A loop phenylalanine stood out at the binding site of the target, a DUF7574 domain-containing protein from an unclassified Akonivirus. Side chains from the second and third helices of a 90-residue minibinder gathered around it. All structures and binding outcomes here were computed, and none was measured.

Target sequence: MDIKELLSEDLDWVEVIDVDLGGGYDWDEFHAWYSPSQRVFYYASDSGCSCNSFGMFFNTVSDFQVTTDRPTLMKAITEWFDQTYNKRPSELVEALHKINAFDVRKASETPDPRRYKNIVLYENE

Starting binder: QTFEEAAESIEEEYEERMEELKEEVKSDEEAKENFEEKFEDIQHKIFERFMELKEKFGKEYLAKIREKARKIFIRMHKDLDELKEIVEQQ

Structure prediction before any mutation:
Amino acid sequence: MDIKELLSEDLDWVEVIDVDLGGGYDWDEFHAWYSPSQRVFYYASDSGCSCNSFGMFFNTVSDFQVTTDRPTLMKAITEWFDQTYNKRPSELVEALHKINAFDVRKASETPDPRRYKNIVLYENE
Amino acid sequence: QTFEEAAESIEEEYEERMEELKEEVKSDEEAKENFEEKFEDIQHKIFERFMELKEKFGKEYLAKIREKARKIFIRMHKDLDELKEIVEQQ
């Protein structure tokens, strides 16, 4: 999911994880991003049915949770996972690996499209 | 109507509709054959109720609405599994 479209804002958030543990009639999702300019992780969870999608209960950036460190983020997704109905442990393990392996320096090197409009310096991305 | 009264009303409506469906599938062949569609109708109605709650109370209570909706949708998984068991034992 593209968070820029969700909030109608030009955000610098880079996706870290996107986990959906829904069960065919519904969805139960945990999302996390990293903001290189603010040097923080944003995260949130949401759930619903086939009638809606992630984001309908979020209006602004302040509706998302924020942290500067990976242990807090790993604790948050684990707590969310412990309350899910469709516990698929391999998806939690994969998400924890992605959080641990996320390269904040590489994310900080990605050009801000607003700064480089019309020049597009995304080599082979 | 307060936020807590409105939210509790949604929970009560869900419980009532789901209990009615669980009883209906014990004896009504149309309900047994179409229980998944009837379950989805309950989901959509409850979602509509949460959207009404958001419209009325969302400026102050958005996070709490989200939390309450998630609890009900998680509960729906358990109730659907129970509903399937009732239908299969008929």
């Amino acid at each position: 999911m593209d968070i820029k479209e969700l909030l109608s804002e030009d955000l610098d958030w880079v996706e870290v994880i996107d986990v959906d543990l829904g069960g065919g009639y519904d969805w139960d999702e945990f999302h996390a991003w990293y903001s290189p300019s603010q040097r923080v992780f944003y995260y949130a969870s949401d759930s619903g049915c086939s009638c809606n999608s992630f984001g309908m209960f979020f209006n602004t950036v302040s509706d998302f949770q924020v942290t500067t460190d990976r242990p807090t983020l790993m604790k948050a997704i684990t707590e969310w996972f412990d309350q899910t109905y469709n516990k698929r442990p391999s998806e939690l393990v994969e998400a924890l690996h992605k959080i641990n392996a996320f390269d904040v320096r590489k994310a900080s090197e990605t050009p801000d499209p607003r700064r480089y409009k019309n020049i597009v310096l995304y080599e082979n991305e | 109507q307060t936020f807590e009264e409105a939210a509790e009303s949604i929970e009560e409506e869900y419980e009532e509709r789901m209990e009615e469906l669980k009883e209906e599938v014990k004896s009504d062949e149309e309900a047994k054959e179409n229980f998944e569609e009837k379950f989805e109708d309950i989901q959509h109605k409850i979602f509509e109720r949460f959207m009404e709650l958001k419209e009325k109370f969302g400026k102050e209570y958005l996070a709490k609405i989200r939390e309450k909706a998630r609890k009900i949708f998680i509960r729906m998984h358990k109730d659907l599994d129970e509903l399937k068991e009732i239908v299969e034992q008929q």

At each step, a script made one replacement in the baseline, meaning the best binder up to that point.

For the Leu80Phe variant, predicted affinity stayed about level with the starting baseline. The leucine on helix 3 had rested against target Tyr25, and the larger ring did the same without finding another partner. Binder His44 lost its hydrogen bond to target Ser50. Leu80 was kept.

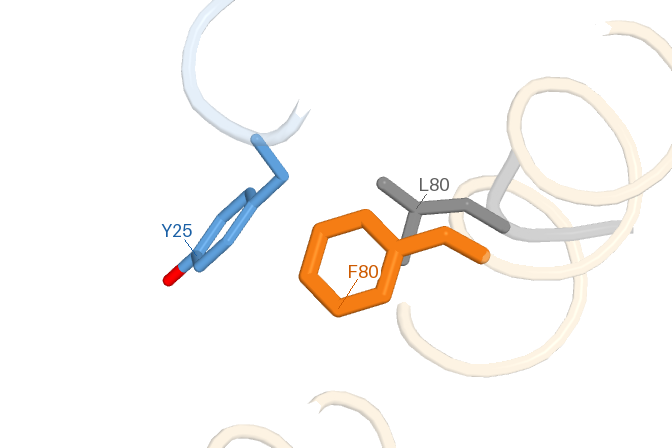
Leu80Phe beside target Tyr25, with the old side chain in gray, the new one in orange and the target in blue. These views use one predicted model apiece and draw its polar contacts as dashes; a bond that most other predictions lack is treated as absent in the text.

With Leu62Arg engineered into helix 3, the binder was modelled as an essentially unchanged partner. Arginine preserved the leucine's contact with target Phe57, reached target Asn59 and formed a salt bridge with target Asp63, while the bond from binder His44 to target Ser50 dropped out. The added charge pair brought no net benefit, and the baseline stood.

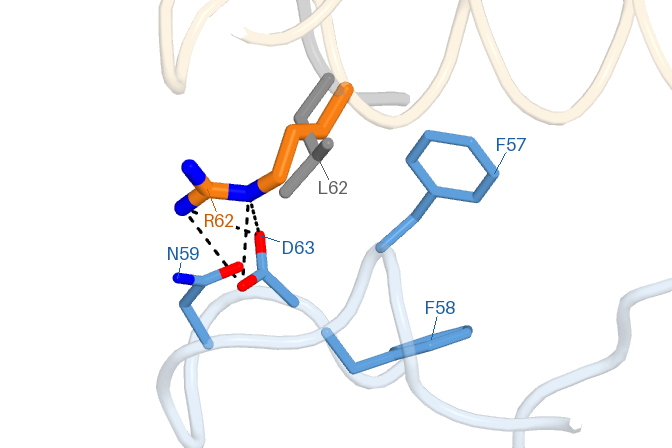
Leu62Arg with target Phe57, Phe58, Asn59 and Asp63.

Asp81Ile was flagged as making little difference to predicted affinity. The helix 3 aspartate had touched target Tyr85 and hydrogen-bonded to it, whereas isoleucine made no lasting contact. Binder His77 also stopped packing against target Asp26. The link from position 81 to the tyrosine appeared dispensable, but the replacement was not adopted.

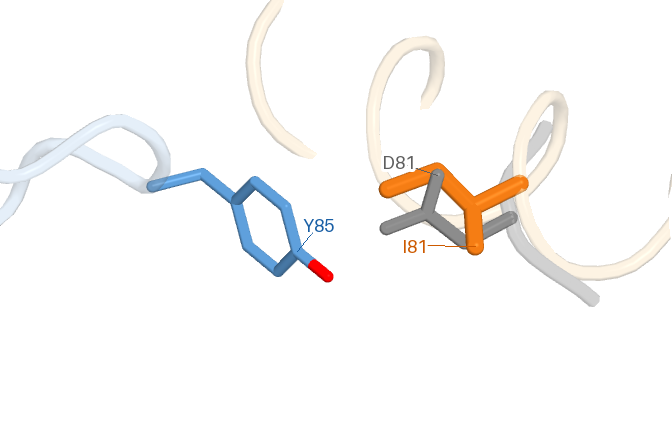
Asp81Ile with target Tyr85.

Next to the baseline, the Lys54Phe variant was predicted to bind worse. The lysine on helix 2 had lain against target Phe57 and donated a hydrogen bond to the backbone of target Met56. A phenyl ring cannot make that bond, which may explain the loss, though the new residue could not be placed reliably. Lys54 stayed.

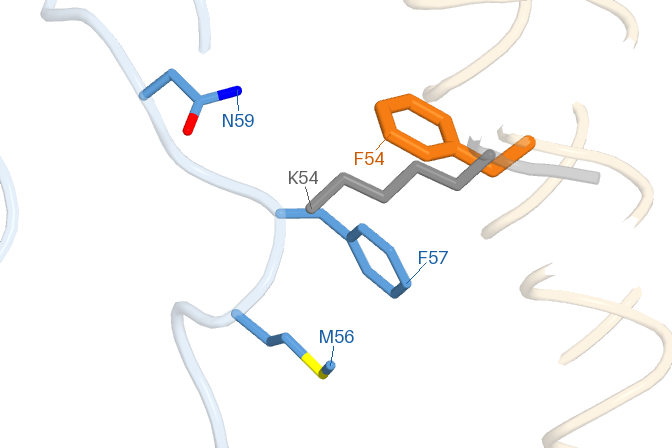
Lys54Phe with target Met56, Phe57 and Asn59.

Relative to the baseline, Arg70Met greatly weakened the modelled association. From helix 3, arginine had formed a salt bridge with target Asp28, leaned on target Ser47 and Trp80, and hydrogen-bonded to the target's Gln83 and Trp80 backbone. The methionine's placement was uncertain, but its lack of both charge and side-chain hydrogen-bond donors was a likely cause. It was discarded.

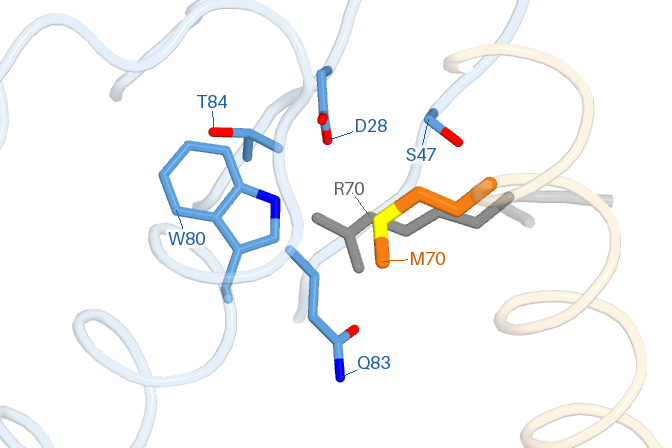
Arg70Met with target Asp28, Ser47, Trp80 and Gln83.

The note on Asp81Glu was that computed binding roughly stayed put. Glutamate retained the charge but, one carbon longer, held no steady contact with target Tyr85, and binder His77 lost its hold on target Asp26. As with isoleucine, position 81 seemed to contribute little. The starting design remained the baseline.

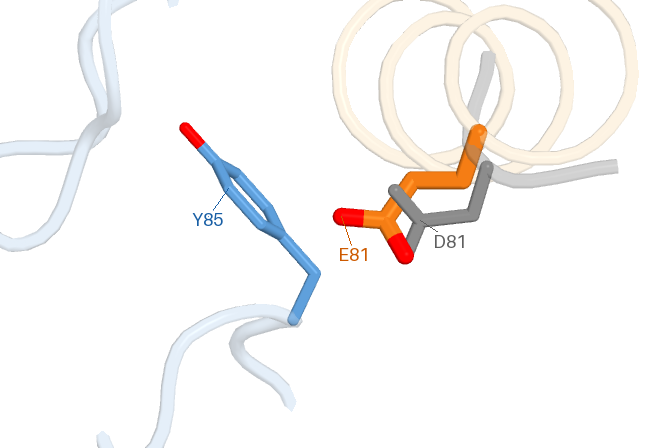
Asp81Glu with target Tyr85.

For the Glu40Ile variant, predicted affinity rose sharply. Both side chains sat against target Tyr25 from helix 2, but a branched hydrocarbon plausibly suited the ring better than a carboxylate, which is costly to shield from water. Removing a negative charge may also have helped against this acidic target.

Elsewhere, binder Gln43 gained a hydrogen bond to target Asp26, binder Lys59 reached target Asn59, and binder Phe47 shifted from target Cys51, Asn52 and Met56 toward Gly48. The Glu40Ile design became the baseline.

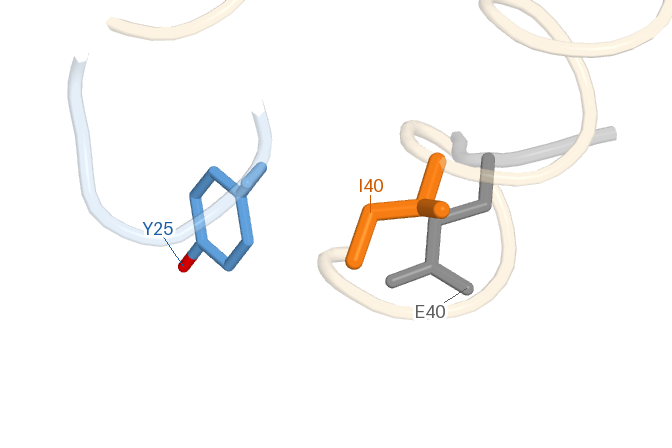
Glu40Ile with target Tyr25.

With Leu62Asn built into this new baseline, the binder was expected to be a looser partner. Leucine by now touched target Phe57, Phe58 and Asn59. Asparagine kept only Phe57, adding a hydrogen bond to its backbone, and binder Lys59 left target Asn59. Since arginine had been tolerated earlier, the position seemed to need a stretch of hydrocarbon that asparagine lacks. Leu62 was retained.

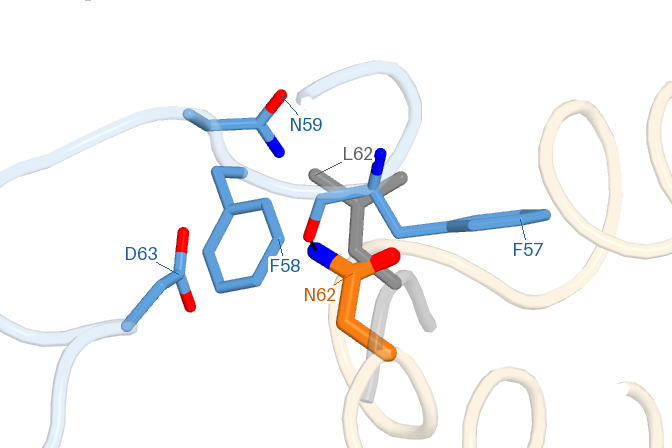
Leu62Asn with target Phe57, Phe58, Asn59 and Asp63.

Phe73Arg was flagged for a large predicted loss of affinity. The ring on helix 3 had covered target Asp26, Asp28 and Ser47. Arginine kept those contacts and added salt bridges to both aspartates and a hydrogen bond to the serine, although binder Gln43 lost its bond to target Asp26. The contacts did not explain so large a drop; the cost of burying a charge near binder Arg70 was one possibility. The variant was set aside.

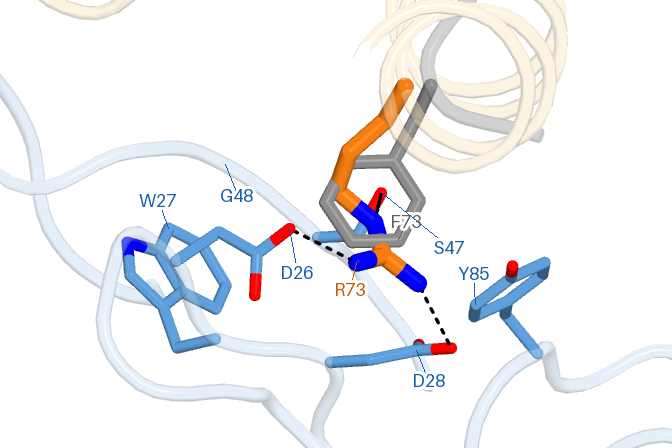
Phe73Arg with target Asp26, Asp28, Ser47 and Gly48.

Compared with the baseline, the His77Leu variant bound far worse in the model. The helix 3 histidine had hydrogen-bonded to target Asp26 and rested on target Tyr85. Leucine touched both but could not supply the bond, and binder Gln43 also let go of that aspartate. Leaving a carboxylate beside a hydrocarbon without these partners was probably costly. His77 stayed.

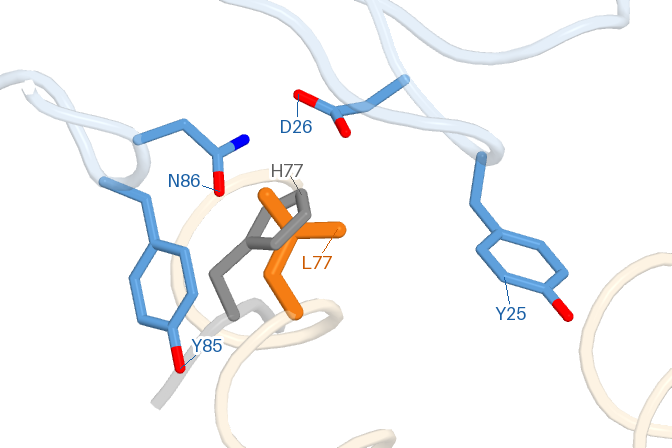
His77Leu with target Tyr25, Asp26, Tyr85 and Asn86.

Relative to the baseline, Ile74Val weakened the predicted association. Isoleucine on helix 3 had only grazed target Gln83, and valine grazed both that residue and target Tyr85. The effect may have been indirect, since the neighboring binder Phe73 lost contact with target Asp26 and Asp28, and valine is less favorable in a helix. Ile74 was kept.

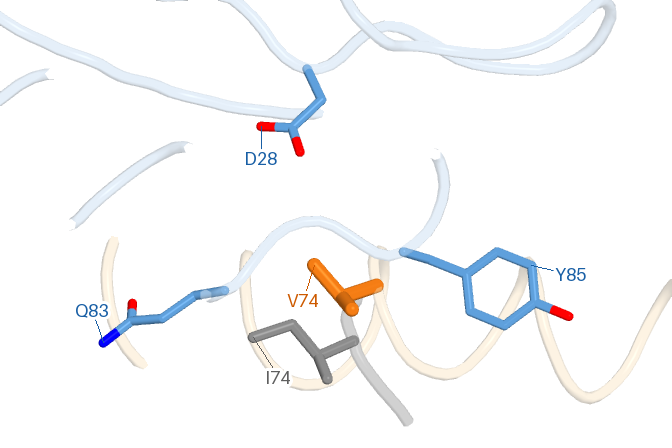
Ile74Val with target Asp28, Gln83 and Tyr85.

The note on Arg70Leu was that computed binding went down steeply. In this baseline, arginine held the salt bridge to target Asp28 and a hydrogen bond to target Ser47. Leucine could offer neither, and no dependable structure emerged for it. Like methionine it was rejected, and together they suggested that a nonpolar side chain could not stand in for the charged group.

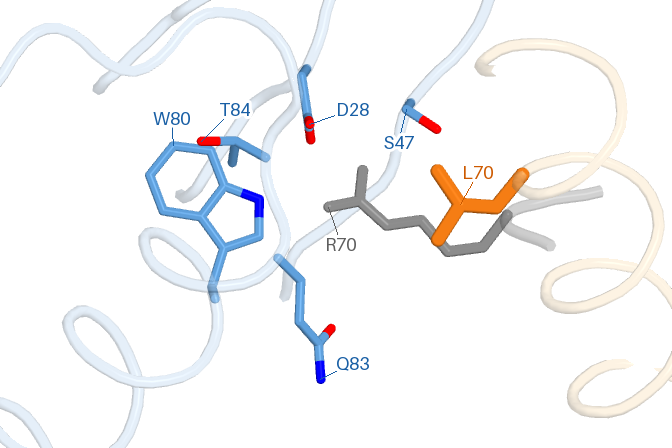
Arg70Leu with target Asp28, Ser47, Trp80 and Gln83.

For the Glu36Leu variant, predicted affinity fell. This helix 2 glutamate had bonded to target Tyr25 in the starting design but had no stable target contact in the baseline. Leucine did reach Tyr25, so the contacts left the decline unexplained. Adding hydrocarbon near that tyrosine was evidently not enough, and Glu36 remained.

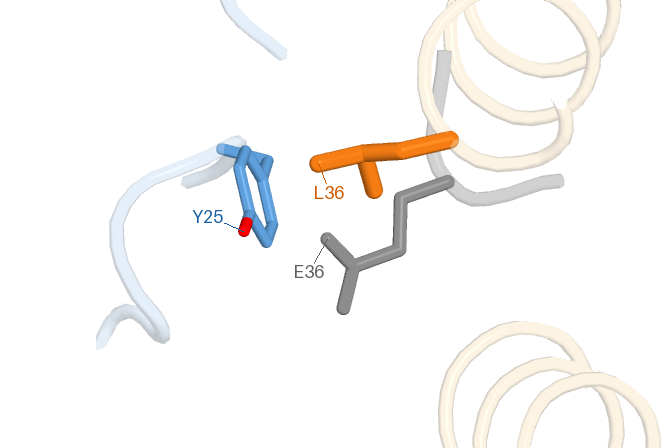
Glu36Leu with target Tyr25.

With Phe50Thr introduced on helix 2, the binder was predicted to be much the same partner. Both the large ring and the small polar side chain merely brushed target Phe57, and some packing shifted elsewhere. The position appeared peripheral, and the baseline was unchanged.

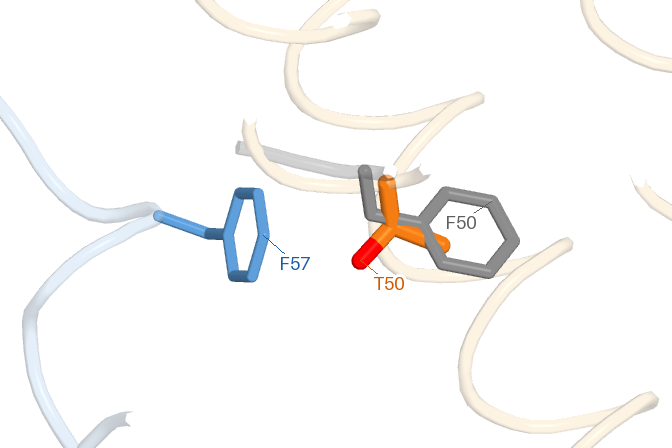
Phe50Thr with target Phe57.

Ile65Val was flagged for a large drop in computed affinity. Both residues met target Phe57 from helix 3, and the loss of binder Lys59's contact with target Asn59 hardly accounted for an effect of this size. Valine, one carbon smaller, may have fitted less snugly against the ring or between the binder's helices. Ile65 was retained.

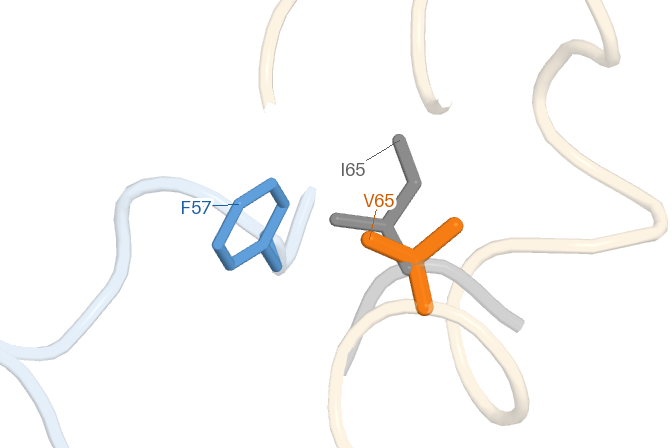
Ile65Val with target Phe57.

Next to the baseline, the Phe73His variant was predicted to bind better. Histidine still lay against target Asp26 and Ser47 but now hydrogen-bonded to both, and it traded contact with target Asp28 for Gly48 and Tyr85. A compact, polar ring apparently suited this spot, offering bonds that phenylalanine could not make without arginine's length and persistent charge. The replacement was carried forward.

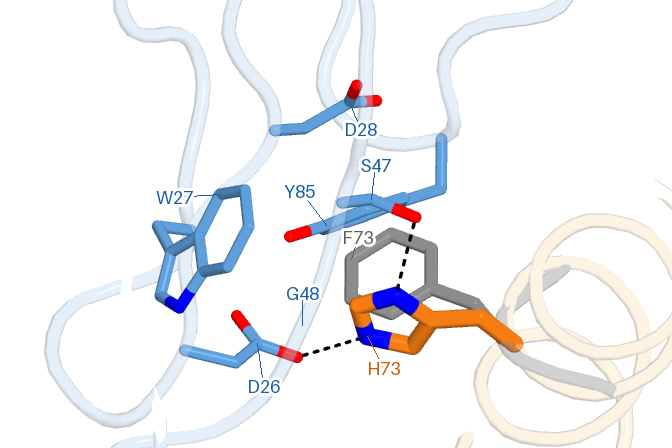
Phe73His with target Asp26, Asp28, Ser47, Gly48 and Tyr85.

The best design overall was Glu40Ile+Phe73His. It was predicted to bind far better than the starting binder, and its interface was modelled with confidence.

Final binder: QTFEEAAESIEEEYEERMEELKEEVKSDEEAKENFEEKFIDIQHKIFERFMELKEKFGKEYLAKIREKARKIHIRMHKDLDELKEIVEQQ

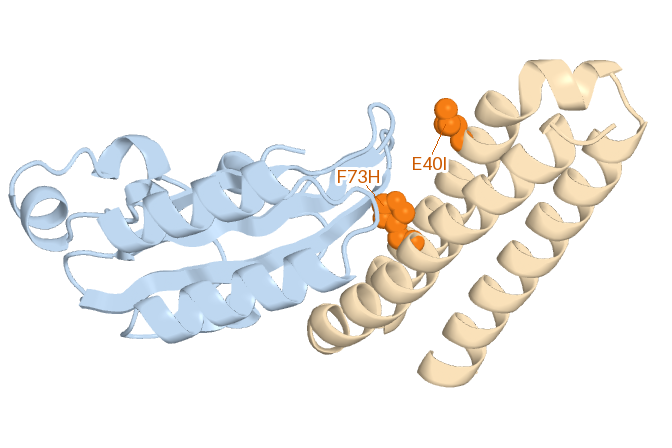
The whole final complex, with the target in pale blue, the binder in pale orange and the Ile40 and His73 side chains as orange spheres.

The predictions favored a binder that matched three regions of this target. At target Tyr25, they favored nonpolar packing from binder Ile40, alongside Phe39. Around target Phe57, they favored the full bulk of binder Ile65, a side chain with enough hydrocarbon at position 62, and Lys54 bonding to the neighboring target backbone. Binder Met51 and Arg66 also lined that region but were never varied. At the polar patch of target Asp26, Asp28 and Ser47, they favored well-fitted hydrogen-bond donors: binder Arg70, His73 and His77, accompanied by Gln43.

In the binder, the predictions argued against nonpolar replacements at 36, 54, 70 and 77, trimming to valine at 65 or 74, asparagine at 62 and arginine at 73. Positions 50, 80 and 81 tolerated what was tried. Extra salt bridges did not by themselves improve predicted binding, and a side chain's size and polarity seemed to matter more than how many target residues it touched.